# A nanobody against the small subunit of exodeoxyribonuclease 7

How can a few protein loops grip a surface where acidic side chains lie among basic and oily ones? Burying a charge costs energy unless it finds a partner, while nonpolar patches need a close fit. The small subunit of exodeoxyribonuclease 7 from Corynebacterium nuruki poses this problem across its helices and a neighboring loop.

Target sequence: MTEPTQQQTFRPLDDLSYEQARDELVEVVKILELGQMSLDESLRYWERGEELAAYCGRYLDGASKKVEEALARRDGEGQGREQGPEQGQA

Starting nanobody sequence: QVQLVESGGGLVQVGGSLRLSCVVSGSIFDISTVGWYRQAPGKRREMVADIYSGGSTNYAGSVKGRFTISRDNAKKTSYLQMNNVKPEDTGVYYCRLGPTDNYWGQGTQVTVSS

In silico complex, binder last:
Amino acid sequence: MTEPTQQQTFRPLDDLSYEQARDELVEVVKILELGQMSLDESLRYWERGEELAAYCGRYLDGASKKVEEALARRDGEGQGREQGPEQGQA
Amino acid sequence: QVQLVESGGGLVQVGGSLRLSCVVSGSIFDISTVGWYRQAPGKRREMVADIYSGGSTNYAGSVKGRFTISRDNAKKTSYLQMNNVKPEDTGVYYCRLGPTDNYWGQGTQVTVSS
């Protein structure tokens, strides 16, 4: 007998919004902290938590790079950043 | 010990409404996703709706706009409001505590008649 529908308990990470992934990660961590599950269950939760954390990290890293790029452009524009003056200060 | 008890199933006419309840014993409810799944005879159990403890929701495309999942953490209860029901909504409805499939209720039968 095949077990029905167990795949539906973990959605593909690509289908999650960041907020859904964060909400699930918080739940997984809290459930693991309770320590009231079998070794097999704990390993499944831990593995899912690692996937979620990696997903959230990649999402935030992308957002951080966009902020850094925007700030770099602002410094170039807002400080009169032509190449001459800033090169002389470095 | 975690127990989930579904209720509110029954016979409903096409286009009608029905509200299912899932009462969960235990504080794990407050930190868990609640899912509603359904299974028609001879078919796989399929996801209907999920609600995370943080409030995020997700719906199967076949029920989006017709069903609404909610939760009341004080009562440790999740609700599935089924509106504008169709014959294909017939099946046994189960609630589940996630994110894994380790905690399931026994199911409640919903039968949509014309």

Every structure and outcome here is computed, and none comes from measurement. Numbering runs sequentially along each chain and follows no antibody scheme. Substitutions are always in the nanobody, whose binding loops are CDR1, CDR2 and CDR3. Each candidate is made from and compared with the working design, the best so far.

## CDR1 and CDR2 at the helical face

Q: Does arginine in place of Ser32, in CDR1, reduce predicted affinity for the target?

A: No, it raises it greatly. Serine only grazes the target's Glu27 and Ile31, whereas arginine packs against that isoleucine. Its long stem probably covers exposed nonpolar surface. Although the binder's Asp50 loses its salt bridge to the target's Arg11, this candidate becomes the working design.

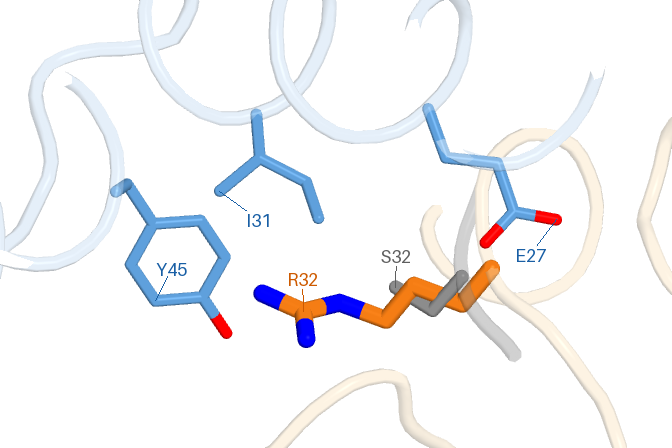
Arginine (new side chain, orange) in place of Ser32 (old side chain, gray), with target residues Glu27, Ile31 and Tyr45 in blue. The close-ups each come from a single predicted structure, whose polar contacts are dashed; the text counts only contacts that most of the models share.

Q: Would a candidate with aspartate in place of Asn58, in CDR2, be predicted to bind less well?

A: No, about as well. Packing against the target's Arg11 becomes a salt bridge, and the binder's Asp50 regains its own. The contacts do not explain why this brings no gain. Asn58 stays.

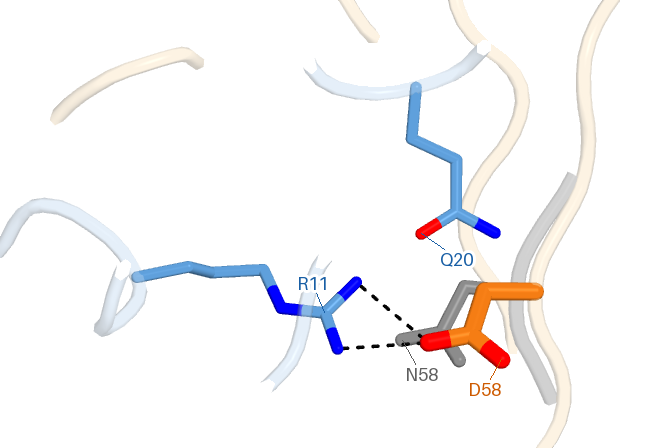
Aspartate in place of Asn58, with target Arg11 and Gln20.

## CDR2 and CDR3 across helix and loop

Q: With phenylalanine in place of Tyr52 and methionine in place of Thr100, does predicted binding retain, exceed or fall short of the working design's level?

A: It exceeds it. In CDR2, phenylalanine keeps tyrosine's packing on the target's Gln20, Asp23 and Glu24. In CDR3, methionine gives up threonine's hydrogen bond to the target's Tyr45 but packs against Gln8, Phe10, Arg44 and Tyr45, as suits a flexible, nonpolar chain.

The binder's Arg32 now hydrogen-bonds to that tyrosine, its Asp50 pairs with target Arg11, and its Asn58 packs on target Gln20. Neither substitution can be credited alone, and both are carried forward.

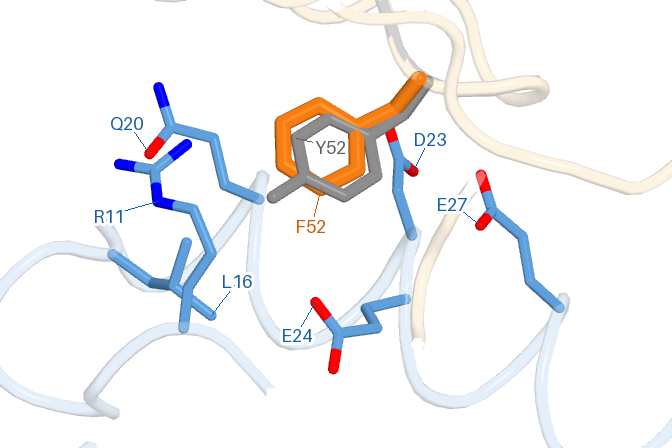
Phenylalanine in place of Tyr52, with target Gln20, Asp23, Glu24 and Glu27.

Q: Is binding expected to be better or worse with valine in place of Pro99?

A: Far worse. This CDR3 proline nestles against the target's Phe10, Glu24, Ile31 and Tyr45, while the valine candidate has no reliable modelled placement. Valine is also nonpolar, so the ring's shape or its restraint on the loop probably matters. Pro99 stays.

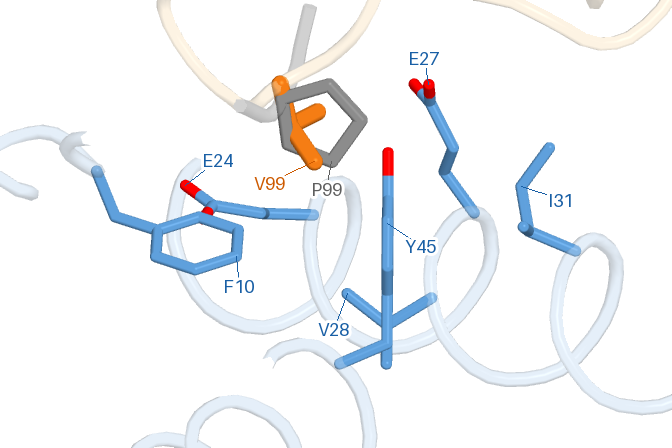
Valine in place of Pro99, with target Phe10, Glu24, Ile31 and Tyr45.

Q: Does arginine in place of both Asp50 and Ser53, in CDR2, reduce predicted affinity?

A: Yes, sharply. Asp50 pairs with the target's Arg11, and Ser53 hydrogen-bonds to its Glu27. No dependable complex emerges for the candidate, which is dropped. Charge repulsion at 50 and crowding at 53 are both plausible causes, but cannot be separated.

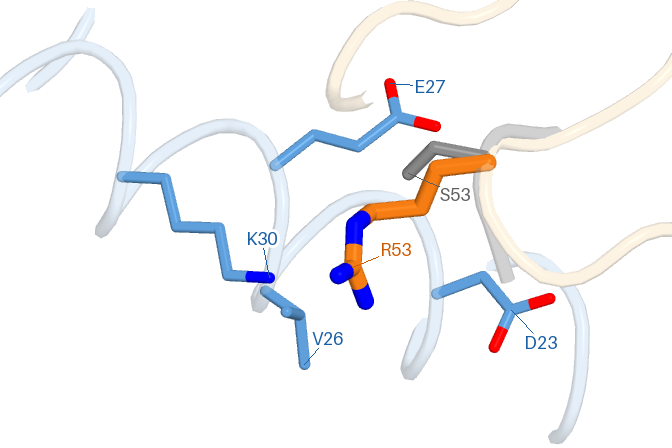
Arginine in place of Ser53, laid onto the earlier design's pose, with target Asp23, Glu27 and Lys30.

## Substitutions in and around CDR1

Q: Would glycine in place of Thr33, with phenylalanine in place of Asn58, be predicted to bind less well?

A: Yes, less well. Glycine keeps the backbone hydrogen bond to the target's Glu27 but loses the side-chain one. Phenylalanine packs on the target's Gln20, as asparagine does. Backbone-mediated bonds from the binder's Ser56, Thr57 and Asp101 to the target also disappear, suggesting a wider shift that either substitution could cause. Neither is kept.

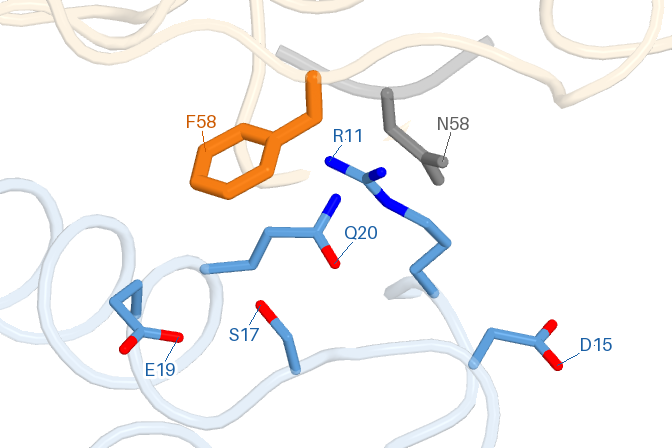
Phenylalanine in place of Asn58, with target Arg11, Asp15 and Gln20.

Q: With serine in place of Arg32 and aspartate in place of Asn102, is predicted binding retained, exceeded or weakened?

A: It is greatly weakened. Serine loses arginine's packing on the target's Ile31 and its bond to Tyr45. In CDR3, aspartate merely brushes the target's Gln6 and Gln8, losing asparagine's hydrogen bond to Glu41, which may repel it. Either loss could contribute, and the pair is discarded.

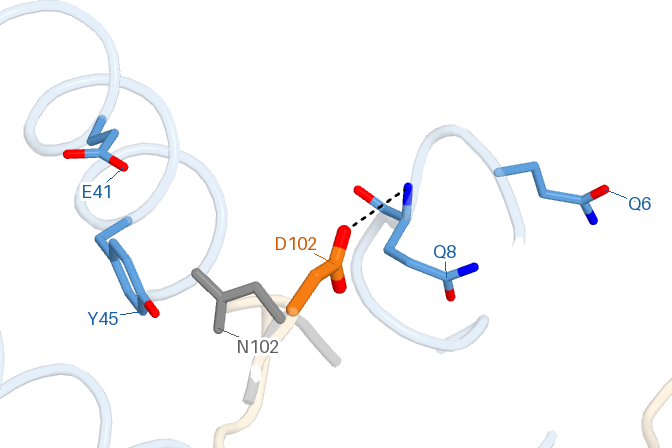
Aspartate in place of Asn102, with target Gln8, Glu41 and Tyr45.

Q: Is binding expected to be better or worse with tyrosine in place of Arg32 and lysine in place of Phe52?

A: Much worse. Arg32 normally meets the target's Ile31 and Tyr45, and Phe52 lies on its Gln20, Asp23 and Glu24. Lysine might seem suited to those acids, but the candidate cannot be positioned with confidence, so its contacts are unknown. The working design stands.

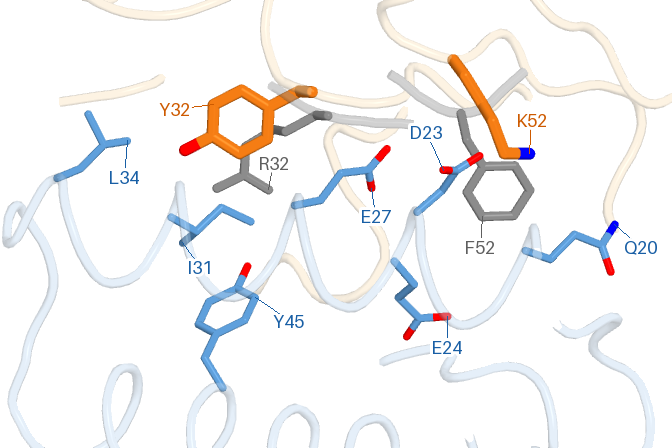
Lysine in place of Phe52 and tyrosine in place of Arg32, with target Asp23, Glu24, Ile31 and Tyr45.

Q: Does phenylalanine in place of the binder's Ile31, with serine in place of Arg32, reduce predicted affinity?

A: Yes, greatly. Phenylalanine still packs on the target's Lys30 and Leu34, but neither new residue packs on the target's Ile31, and the bond to its Tyr45 goes. New packing by the binder's Phe52 on target Leu16, and Asp101 on target Gln8, apparently cannot compensate. Neither substitution is kept.

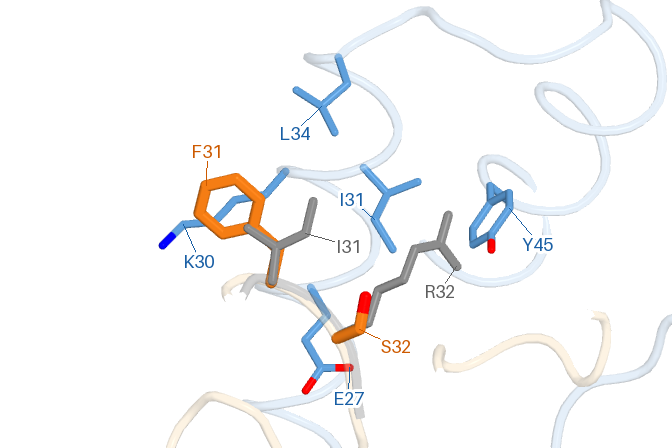
Phenylalanine in place of binder Ile31 and serine in place of Arg32, with target Lys30, Ile31, Leu34 and Tyr45.

## The surface around the target's Arg11 and Glu27

Q: With Phe52 and Met100 now present, would aspartate in place of Asn58 be predicted to bind less well?

A: No, it is predicted to bind better. Aspartate forms a salt bridge with the target's Arg11 while preserving packing on Gln20, and the binder's Ile28 gains contact with target Leu34. The same substitution is neutral in the earlier setting, so its value seems to depend on how the surrounding loops sit. Asp58 joins the working design.

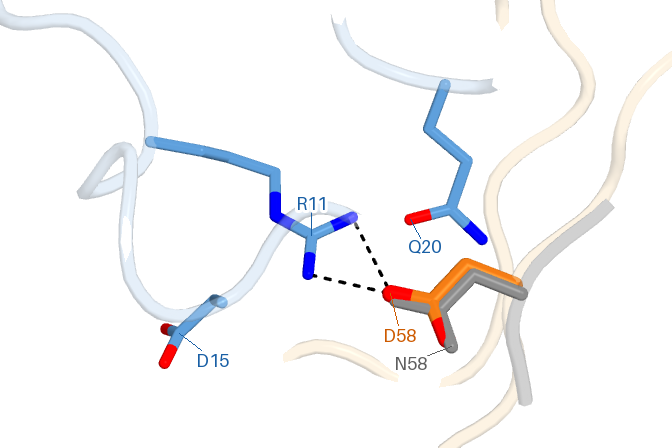
Aspartate in place of Asn58, with target Arg11, Asp15 and Gln20.

Q: Does a candidate with tyrosine in place of Thr33 retain, exceed or fall short of the working design's predicted binding?

A: It falls short. Tyrosine packs on the target's Glu24 and Glu27 and keeps the backbone bond to Glu27, but loses the side-chain bond. The binder's Ile28 also leaves target Leu34. Threonine's compact hydroxyl group appears more useful than added bulk, and it stays.

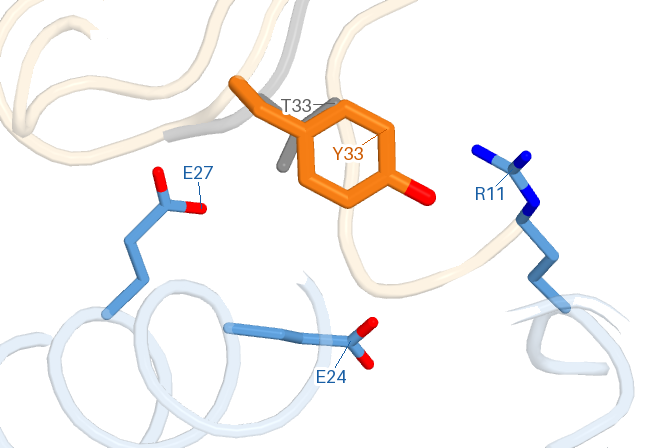
Tyrosine in place of Thr33, with target Arg11, Glu24 and Glu27.

## The CDR3 edge and the helical face

Q: Is binding expected to be better or worse with leucine in place of Asn102?

A: Neither, it should be similar. Leucine preserves packing on the target's Gln8 but cannot hydrogen-bond to Glu41, suggesting that this bond adds little. Asn102 stays.

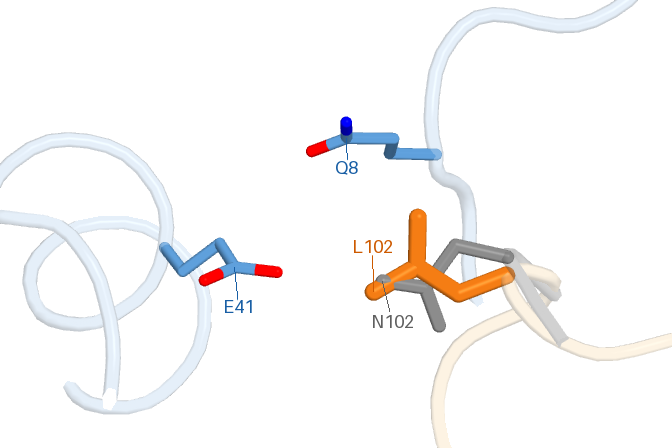
Leucine in place of Asn102, with target Gln8 and Glu41.

Q: Does histidine in place of Phe52 reduce predicted affinity?

A: Yes, it does. Histidine keeps the packing on the target's Gln20, Asp23 and Glu24, reaches Glu27 and hydrogen-bonds to Glu24. The binder's Ile31 replaces its Ile28 against target Leu34. The added bond may not repay the cost of stripping water from a polar ring. Phe52 stays.

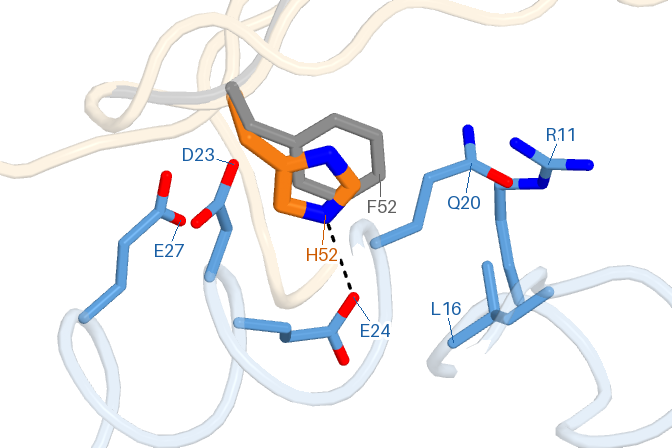
Histidine in place of Phe52, with target Gln20, Asp23, Glu24 and Glu27.

Q: Would serine in place of Arg32, on its own, be predicted to bind less well?

A: Yes, less well. Packing on the target's Ile31 and the bond to its Tyr45 give way to glancing contact, and the binder's Ile31 again takes over from Ile28 at target Leu34. This isolated substitution supports the inference that arginine's reach matters, and Arg32 stays.

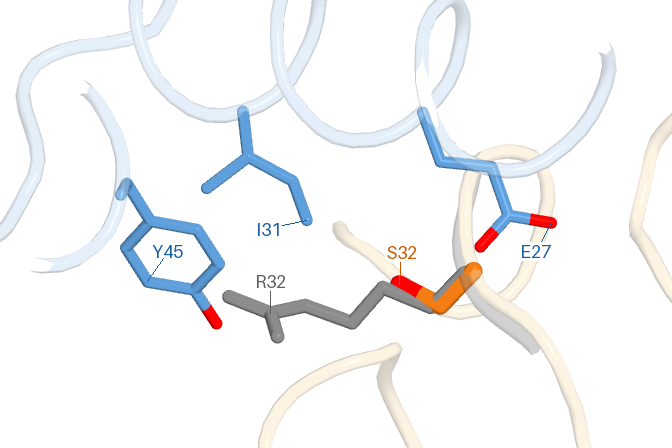
Serine in place of Arg32, with target Glu27, Ile31 and Tyr45.

Q: With phenylalanine in place of Arg32 and valine in place of Gly55, is predicted binding retained, exceeded or weakened?

A: It is much weakened, and no trustworthy complex is modelled. Phenylalanine cannot supply arginine's hydrogen bond to the target's Tyr45. Gly55 hardly contacts the target's Asp23, but valine could strain the CDR2 backbone. The cause is unresolved, and both are dropped.

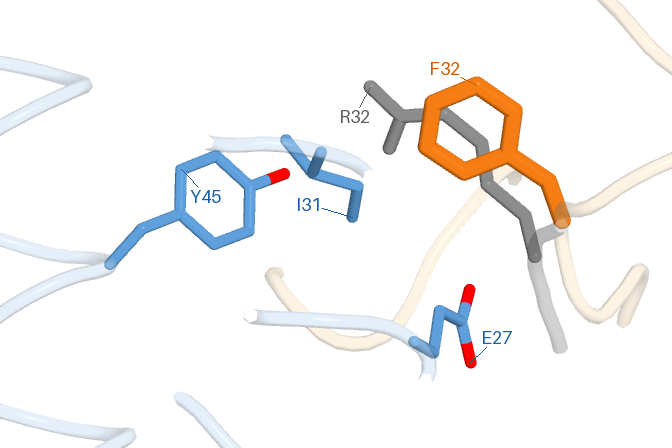
Phenylalanine in place of Arg32, with target Glu27, Ile31 and Tyr45.

Q: Is binding expected to be better or worse with tryptophan in place of Arg32 and isoleucine in place of Phe52?

A: Far worse, with the binding arrangement left uncertain. A bulky ring replaces the flexible chain at the target's Ile31 and Tyr45, and a branched chain replaces the flat ring over its Gln20, Asp23 and Glu24. Either could fit poorly, and neither is kept.

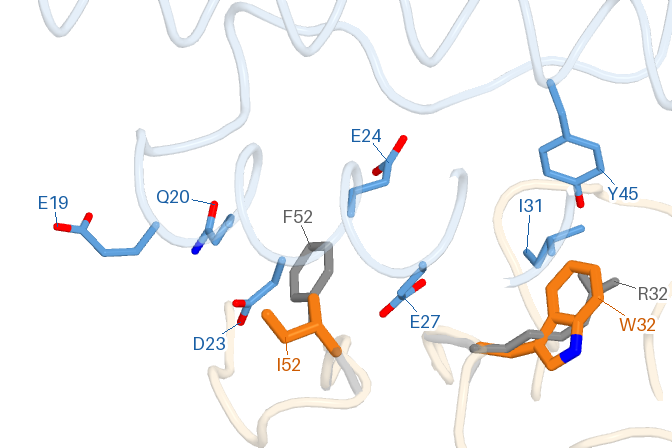
Isoleucine in place of Phe52 and tryptophan in place of Arg32, laid onto the earlier design's pose, with target Asp23, Glu24, Ile31 and Tyr45.

## Polar contacts in CDR3 and CDR2

Q: Does lysine in place of Asn102 reduce predicted affinity?

A: No, it leaves it about the same. Lysine keeps the packing on the target's Gln8 and turns the hydrogen bond with Glu41 into a salt bridge. Together with the leucine result, this suggests that pairing with Glu41 earns little, perhaps because water competes. Asn102 stays.

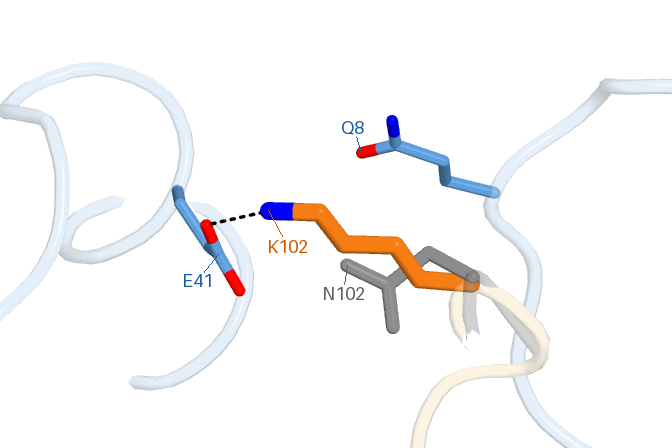
Lysine in place of Asn102, with target Gln8 and Glu41.

Q: Would glycine in place of Ser56 be predicted to bind less well?

A: Yes, less well. Serine bonds to the target's Asp23 through both backbone and side chain, while glycine scarcely reaches it. The binder's Phe52 also loses its packing on target Glu24. Serine probably steadies this stretch of CDR2, and it stays.

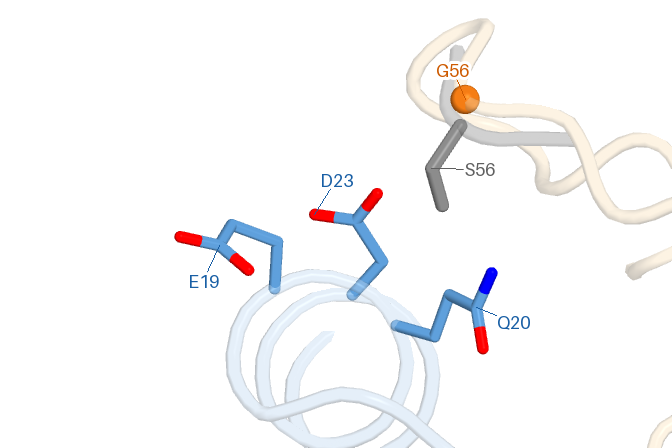
Glycine in place of Ser56, with target Glu19, Gln20 and Asp23.

Q: Does a candidate with glutamate in place of Asp58 retain, exceed or fall short of the working design's predicted binding?

A: It falls short. The salt bridge with the target's Arg11 survives, but packing on Gln20 is lost. The shorter acid seems better sized to make both contacts, so Asp58 stays.

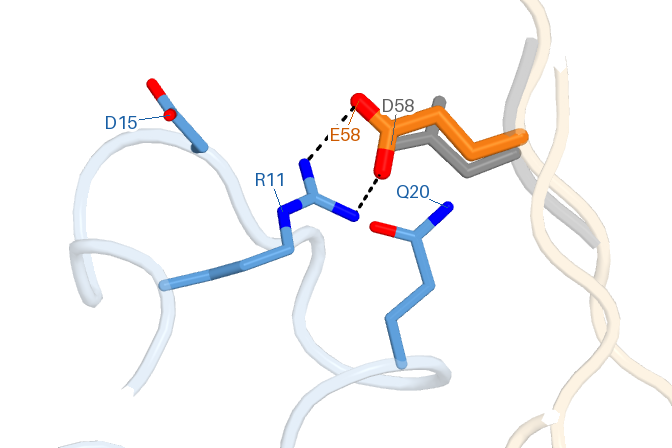
Glutamate in place of Asp58, with target Arg11, Asp15 and Gln20.

## The whole interface

The best design carries Arg32, Phe52, Asp58 and Met100. It is predicted to bind far better than the starting nanobody, with a confidently modelled interface.

Final sequence: QVQLVESGGGLVQVGGSLRLSCVVSGSIFDIRTVGWYRQAPGKRREMVADIFSGGSTDYAGSVKGRFTISRDNAKKTSYLQMNNVKPEDTGVYYCRLGPMDNYWGQGTQVTVSS

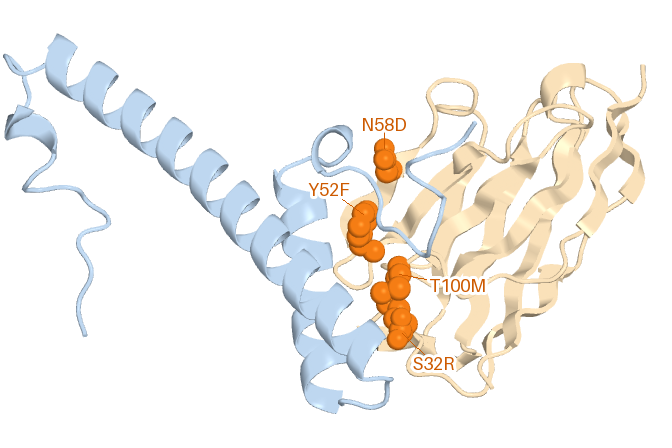
The whole final complex, with the target pale blue, the binder pale orange and side chains that differ from the start as orange spheres.

The predictions favor a long, hydrogen-bonding arginine at binder position 32, spanning the target's Ile31 and Tyr45. They favor proline at 99 against the target's Phe10 and Tyr45, where flexible methionine at 100 also packs. Along the acidic helix, they favor a nonpolar aromatic ring at 52 and small hydroxyl-bearing residues: Thr33 and Ser53 for the target's Glu27, and Ser56 for its Asp23. Short acids at 50 and 58 complement the target's Arg11. Position 102 tolerates asparagine, leucine or lysine.

The predictions argue against serine at 32, tyrosine at 33, histidine at 52, glycine at 56, glutamate at 58 and valine at 99. Aromatic rings at 32 and arginines at 50 and 53 are also suspect, though they appear only in paired substitutions. Overall, close fit is favored over simply adding hydrogen bonds or salt bridges.